The target is a DUF302 domain-containing protein from Magnetococcales.

Target sequence: MIKQVSGDFSSTVEAAKKALADNGFGVLTEIDVSATLKKKLDVEYPKTLILGACNPKLAHQALQFDADIATLMPCNVVVRENAEGQVEVAAINPEIGKTLTSDATMLEVLEQGTQKLRSALNALS

Starting binder sequence: GPNPGQEIIIEVIVLDEDAPENDRPIEIIVDLIDKGEQVGDFKLRMPLGVLDERMMELIQDLGQALLDADLAEALRYRSEIFVHVMTN

The two are predicted to dock like this:
């Protein structure tokens, strides 16, 4: 899921955190990837920040179902500049997790997470 | 430990001193230094009560993975940090 926004990079980061919080996601981690890639590759790289977002109730339910689902957590929400200097917010489609289970309770947890994450991205301008 | 010339600098900031000690929200700011230059950083948020010896090891492992530019390994340690927060 990709949302192109009209704000600058830092205002978009703050807006994304607010939209996630409004939908029950806390931002637990922030990793600045562009600085690391610039150093390793010796080239200028577009601004890229990975946010780790978690809805605690849904996360607890998922972990109780299958402890190995932790390898897919927390949710990645990426704020980046594209090659044209436009700011984008990208998140993995959580429906990928629905291919890993047929359990009705876990499918409902994944559906709630998907709807909340999509609502957060749709709230961005 | 980090390779020669590398440093992982960890700062802990208390976000609400009035909360009960083990539930007190903290922010951890980590700066990654290689040969005197900052080459990366990350931030974590957690209750103070989960900041134990294992959490410190995970934070250092995350920092080292980023110093090595191994993003896949860094995200794996991030997942382990997440599990530690949620299970403690």
């Amino acid at each position: 899921m990709i949302k192109q926004v009209s704000g600058d990079f830092s205002s978009t980061v703050e807006a994304a955190k607010k939209a996630l919080a409004d939908n029950g996601f806390g931002v637990l981690t922030e990793i600045d990837v562009s600085a690391t890639l610039k150093k390793k590759l010796d080239v200028e790289y577009p601004k890229t920040l990975i946010l780790g977002a978690c809805n605690p109730k849904l996360a607890h339910q998922a972990l109780q179902f299958d402890a190995d689902i932790a390898t897919l957590m927390p949710c990645n929400v990426v704020v980046r500049e594209n090659a044209e200097g436009q700011v984008e917010v990208a998140a993995i489609n959580p429906e990928i997790g629905k291919t890993l289970t047929s359990d009705a309770t876990m499918l409902e947890v994944l559906e709630q997470g998907t709807q909340k994450l999509r609502s957060a991205l749709n709230a961005l301008s | 430990g980090p390779n020669p010339g590398q440093e992982i600098i960890i700062e802990v900031i208390v976000l609400d001193e009035d909360a009960p000690e083990n539930d007190r929200p903290i922010e951890i700011i980590v700066d990654l230094i290689d040969k005197g230059e900052q080459v990366g950083d990350f931030k974590l948020r957690m209750p103070l009560g989960v900041l134990d010896e294992r959490m410190m090891e995970l934070i250092q492992d995350l920092g080292q993975a980023l110093l090595d530019a191994d993003l896949a390994e860094a995200l794996r340690y991030r997942s382990e940090i997440f599990v530690h927060v949620m299970t403690n």

All structures and outcomes here come from computational prediction, and none is measured in an experiment.

## Variant 1: L66I

The binder change L66I is predicted to be harmful. L66, in the binder's first helix, rests against target I31, and with isoleucine the complex can no longer be modelled with confidence. Both side chains are hydrophobic, so the problem may be shape, as isoleucine branches closer to the backbone. The starting design remains the parent.

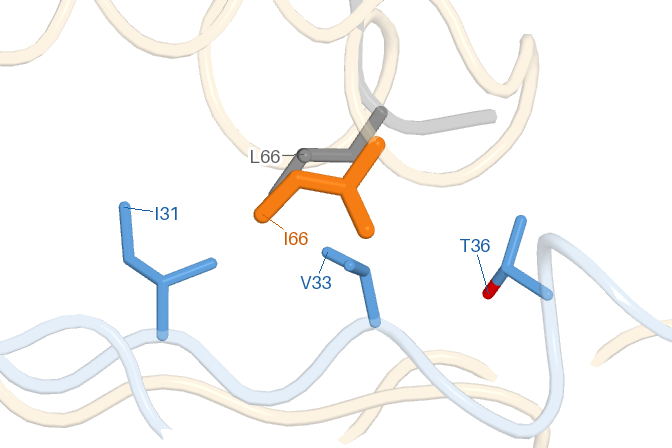
L66I near target I31, V33 and T36, with the old side chain gray, the new one orange and target residues blue. Only one of the repeated predictions is pictured each time, with dashes for its possible hydrogen bonds; a bond that most other predictions lack is treated as absent in the text.

## Variant 2: K43S and R78L

Together, K43S and R78L are predicted to diminish binding sharply. K43, on the binder's third strand, pairs backbones with target E30 and lies against it. R78, in the second helix, packs against target T29, I31 and P74 and hydrogen bonds to N76, a bond leucine's side chain cannot make. No reliable complex emerges, and either change could be responsible.

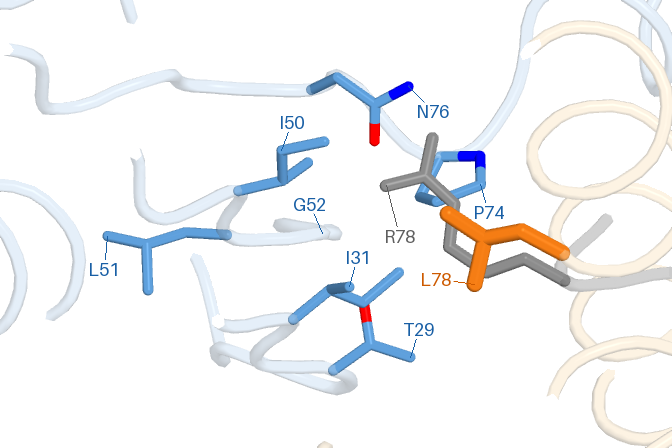
R78L among target T29, I31, P74 and N76.

## Variant 3: D34Q and R45I

Computed binding goes down with D34Q and R45I. Position 34, on the second strand, only grazes the target, at K39 before and K40 after. On the third strand, I45 keeps the backbone pairing with target L28 but loses arginine's salt bridge to E30 and hydrogen bond to the V27 backbone. Giving these up without new packing may be the cost, though D34Q could contribute.

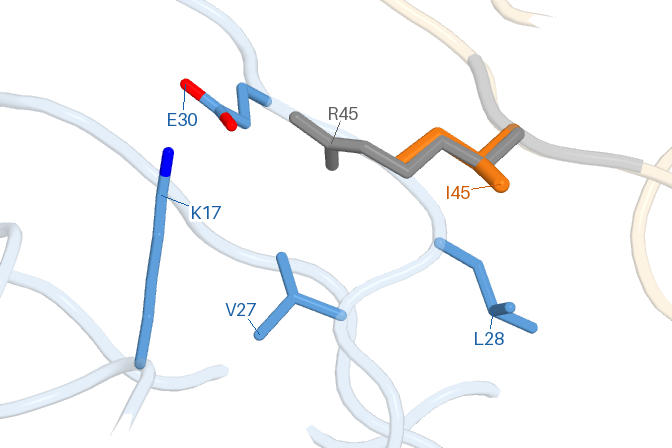
R45I beside target K17, V27, L28 and E30.

## Variant 4: D41H and S79L

Combining D41H with S79L is expected to reduce affinity greatly. D41 pairs its backbone with target D32, while S79, in the second helix, hydrogen bonds to the backbone of target M73. Leucine has no polar group to replace that hydroxyl, but with two changes and no dependable model of the complex, the cause stays open.

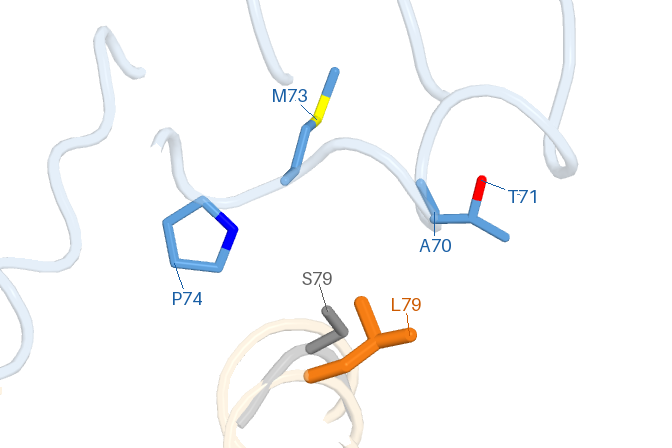
S79L near target A70, T71, M73 and P74.

## Variant 5: D68W

D68W is predicted to be harmful. D68, in the first helix, just brushes target K40, and tryptophan finds no stable partner, although the backbone of binder V39 gains a hydrogen bond to target T36. Losing a weak attraction to the lysine might matter, but the contacts offer little explanation.

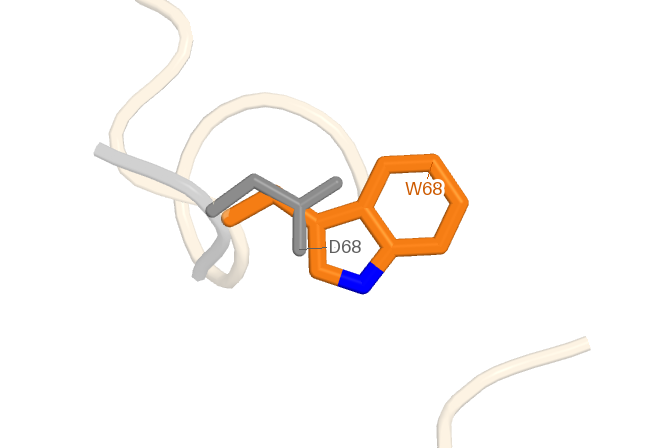
D68W, with no target residue close enough to be drawn.

## Variant 6: L71I

L71I is predicted to be harmless. In the second helix, leucine makes glancing contact with target V33 and I50, and isoleucine with V33 alone. The bond from binder V39 to target T36 appears again. So marginal a contact seems to accept either shape, and the parent is unchanged.

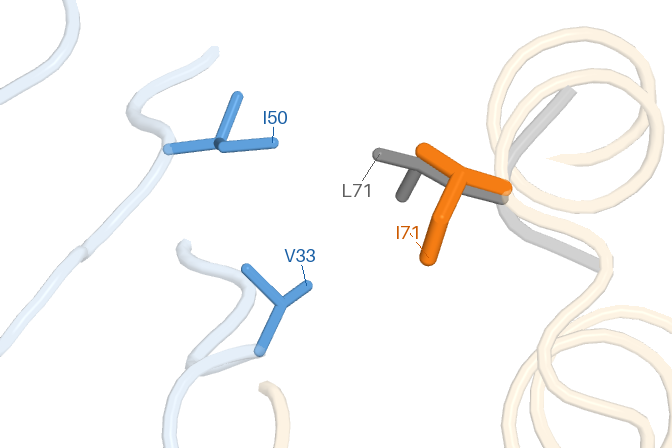
L71I beside target V33 and I50.

## Variant 7: L75N

With L75N, computed binding drops steeply. L75, in the second helix, only skims target I31 and N76, yet the variant has no trustworthy docked arrangement. Such light contacts hardly account for this. Perhaps leucine supports the binder's own fold or shields the interface from water, jobs that suit a polar asparagine poorly.

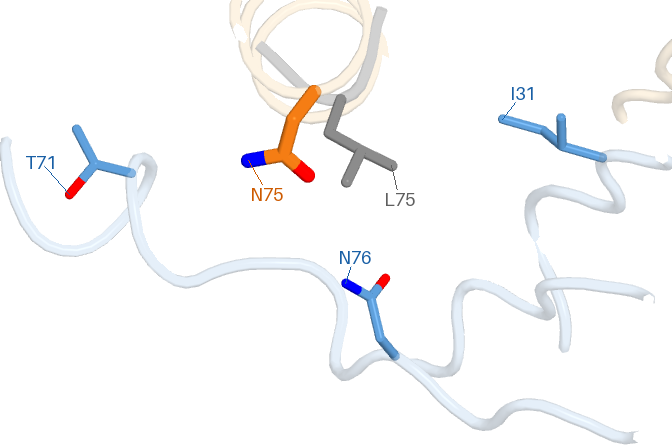
L75N near target I31, T71 and N76.

## Variant 8: R45W

R45W is predicted to boost binding. Tryptophan retains the backbone pairing with target L28 and spreads across V27, L28, T29 and E30, while binder M86 gains contact with target C54. Arginine's salt bridge and hydrogen bond go, as does its unfavorable proximity to target K17. The broad ring apparently repays those losses with packing that isoleucine did not supply. This variant becomes the parent.

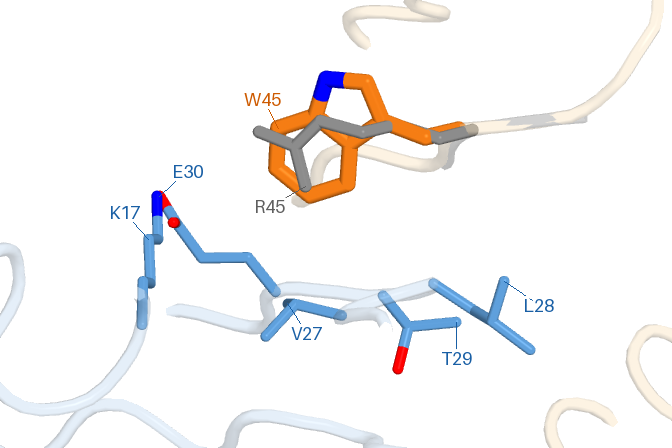
R45W against target V27, L28, T29 and E30, with K17 nearby.

## Variant 9: S79N

S79N is expected to enhance affinity. Serine hydrogen bonds to the backbone of target M73, whereas asparagine bonds to that of A70. The longer amide probably reaches this stretch of target backbone with better geometry while keeping the site polar. N79 joins W45 in the parent.

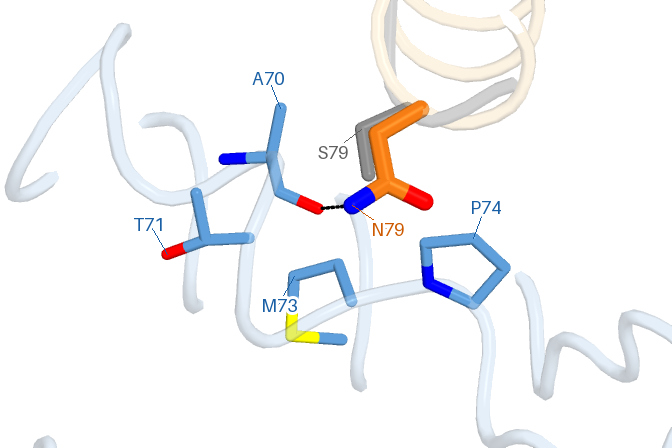
S79N beside target A70, T71, M73 and P74.

## Variant 10: L62W

L62W is predicted to be very harmful. L62, in the first helix, packs against target I31, and with tryptophan the binder's placement becomes uncertain. Binder F42 and L66 also meet I31, so there may be no room for a double ring.

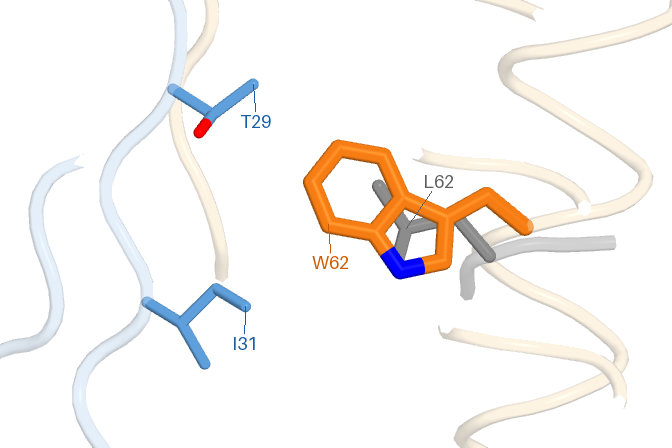
L62W next to target T29 and I31.

## Variant 11: R78E and M86Q

R78E with M86Q leaves computed binding about level. Despite the reversed charge, E78 hydrogen bonds to target T29 and N76 and packs against T29, I31 and P74, as arginine does in the parent. Further along the helix, Q86 keeps target L63 but loses C54, P56 and H60. Binder N79 picks up target T71, and binder L75 loses target I50. Neither change is kept from this variant.

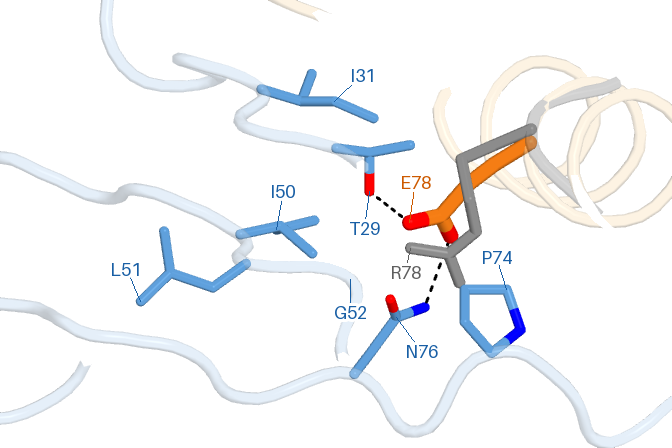
R78E among target T29, I31, P74 and N76.

## Variant 12: R78E and F82H

Computed binding goes up with R78E and F82H. E78 again preserves arginine's contacts. One helical turn away, H82 keeps phenylalanine's packing against target L28, C54 and P74, trades A59 and M73 for T29 and G52, and hydrogen bonds to T29. A ring that both packs and bonds plausibly suits this partly polar patch, but neither change is tried alone, so the gain belongs to the pair.

Elsewhere, binder N79 gains packing on target T71 and M73, and binder V85 on target L28, while binder K43, W45 and L75 each lose a contact. Both changes enter the parent.

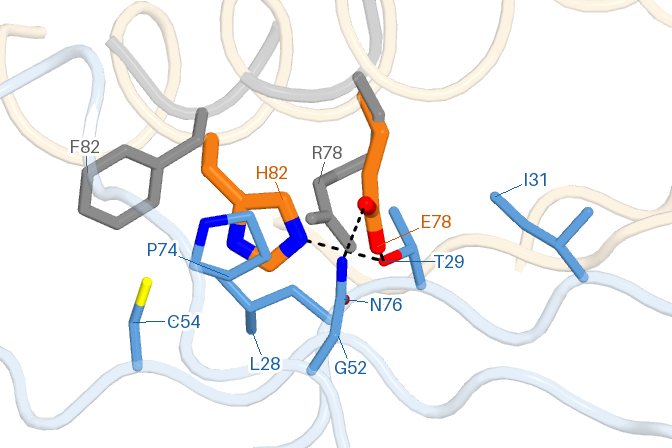
F82H and R78E with target L28, T29, C54, P74 and N76.

## Variant 13: L66S and E78Q

L66S and E78Q together are predicted to diminish binding severely. Q78 retains all of glutamate's contacts, but S66 leaves target I31 and only grazes T36. Binder L62 also loses I31, and binder D41 its pairing with target D32, though binder V83 gains target A70. A loosened hydrophobic cluster would fit the sensitivity seen with L66I, but an effect of E78Q cannot be excluded.

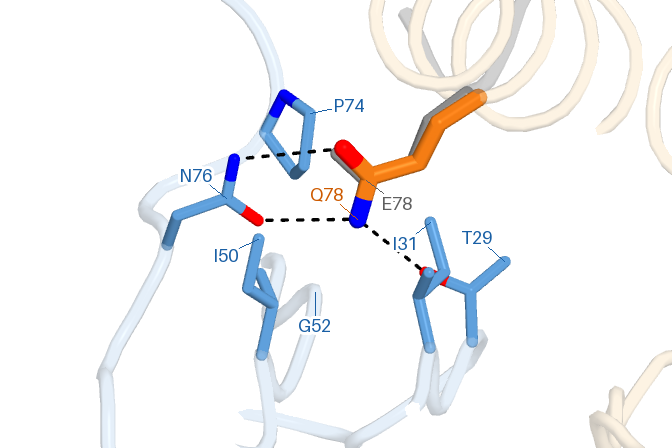
E78Q among target T29, I31, P74 and N76.

## Variant 14: I81Q

I81Q is expected to reduce affinity substantially. I81, in the second helix, has only a faint contact with target T29, and the glutamine variant cannot be placed reliably. As with L75, the interface contacts do not explain the loss, and the hydrophobic side chain may help hold the binder in shape.

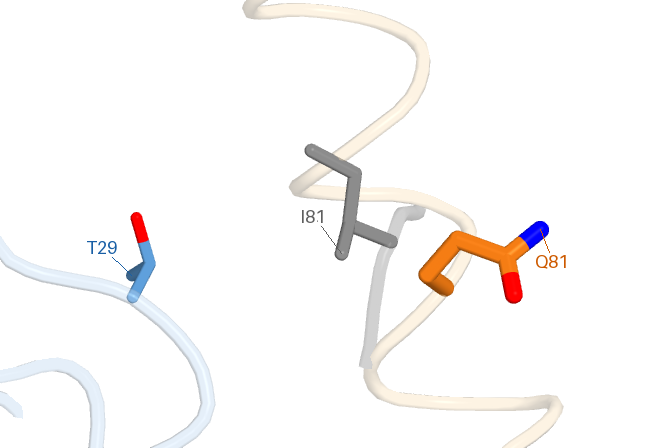
I81Q near target T29.

## Variant 15: D41T

D41T makes no appreciable difference to predicted binding. Threonine keeps the backbone pairing with target D32 and removes the like charge beside it, and binder K43 regains contact with target E30. The repulsion seems to cost little, so the parent keeps D41.

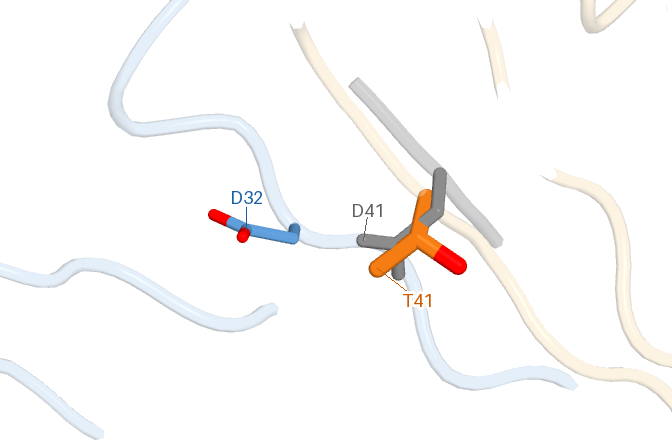
D41T opposite target D32.

## Variant 16: M86Q

On its own, M86Q is predicted to be harmless. Glutamine keeps methionine's contacts with target C54, A59 and M73, loses P56, and adds hydrogen bonds to H60, while binder H82 loses target C54. New polar bonds may roughly offset lost packing. The parent retains M86.

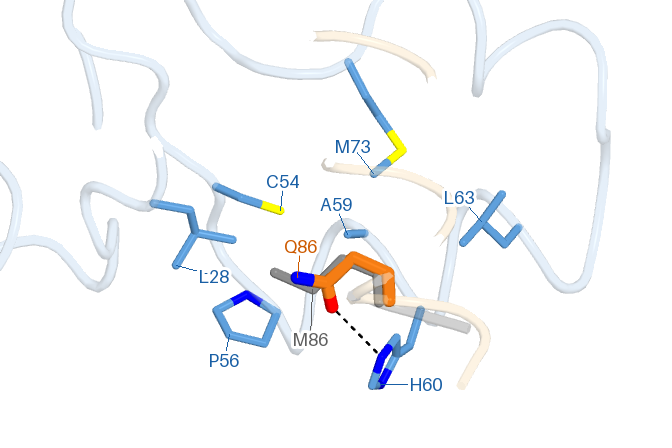
M86Q near target C54, P56, A59, H60 and M73.

## Variant 17: D34P and K43E

D34P with K43E is predicted to diminish binding. Proline loses aspartate's fleeting contact with target K39, and binder N79 loses target T71. E43 still pairs backbones with target E30 but sets one negative charge beside another. That repulsion could be responsible, as could a proline disturbing the binder's second strand.

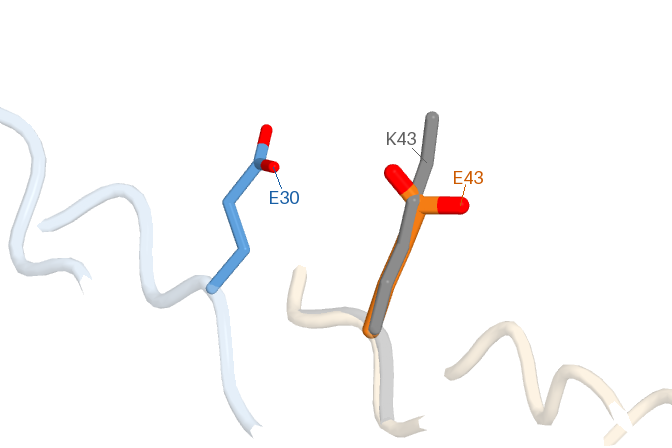
K43E opposite target E30.

## Variant 18: L44V

Computed binding holds steady with L44V. Valine, well suited to a strand, packs against target T29 just as leucine does, and binder K43 and W45 regain contacts with target E30 and T29, respectively. The smaller side chain appears sufficient but brings no advantage, and it is not carried forward.

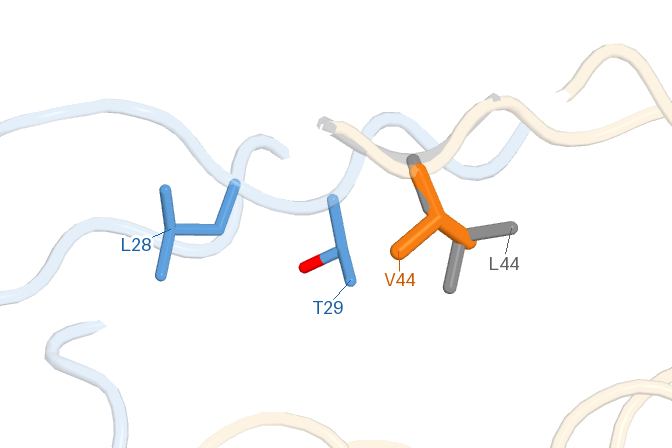
L44V beside target L28 and T29.

## What the target wants

The best design is variant 12, carrying R45W, R78E, S79N and F82H. Its interface is modelled with confidence, and its predicted binding is far better than that of the starting design.

Final binder sequence: GPNPGQEIIIEVIVLDEDAPENDRPIEIIVDLIDKGEQVGDFKLWMPLGVLDERMMELIQDLGQALLDADLAEALRYENEIHVHVMTN

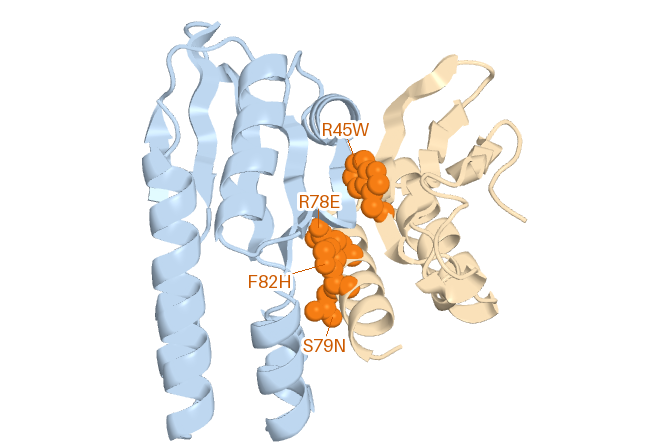
The final complex, with the target pale blue, the binder pale orange and side chains that differ from the start as orange spheres.

The predictions favor a binder strand whose positions 41, 43 and 45 pair backbones with target D32, E30 and L28. Position 45 does best with a broad aromatic ring, while 41 accepts threonine and 44 accepts valine. Around target I31, they favor a hydrophobic cluster of binder F42, L62 and L66, with leucine preferred over the alternatives tried at 62 and 66.

On the second helix, the favored side chains combine packing with hydrogen bonding. Asparagine at 79 reaches the target backbone at A70 and M73, and the E78 and H82 pair engages target T29, N76 and P74. Position 78 appears to need reach and a polar tip more than a particular charge, and 86 accepts methionine or glutamine.

The predictions argue against tryptophan at 62 or 68, isoleucine at 66, and polar replacements for L75 or I81, however little those two touch the target. Serine at 66, leucine at 78 or 79, and an acid at 43 facing target E30 also look unwise, though each is seen only alongside another change.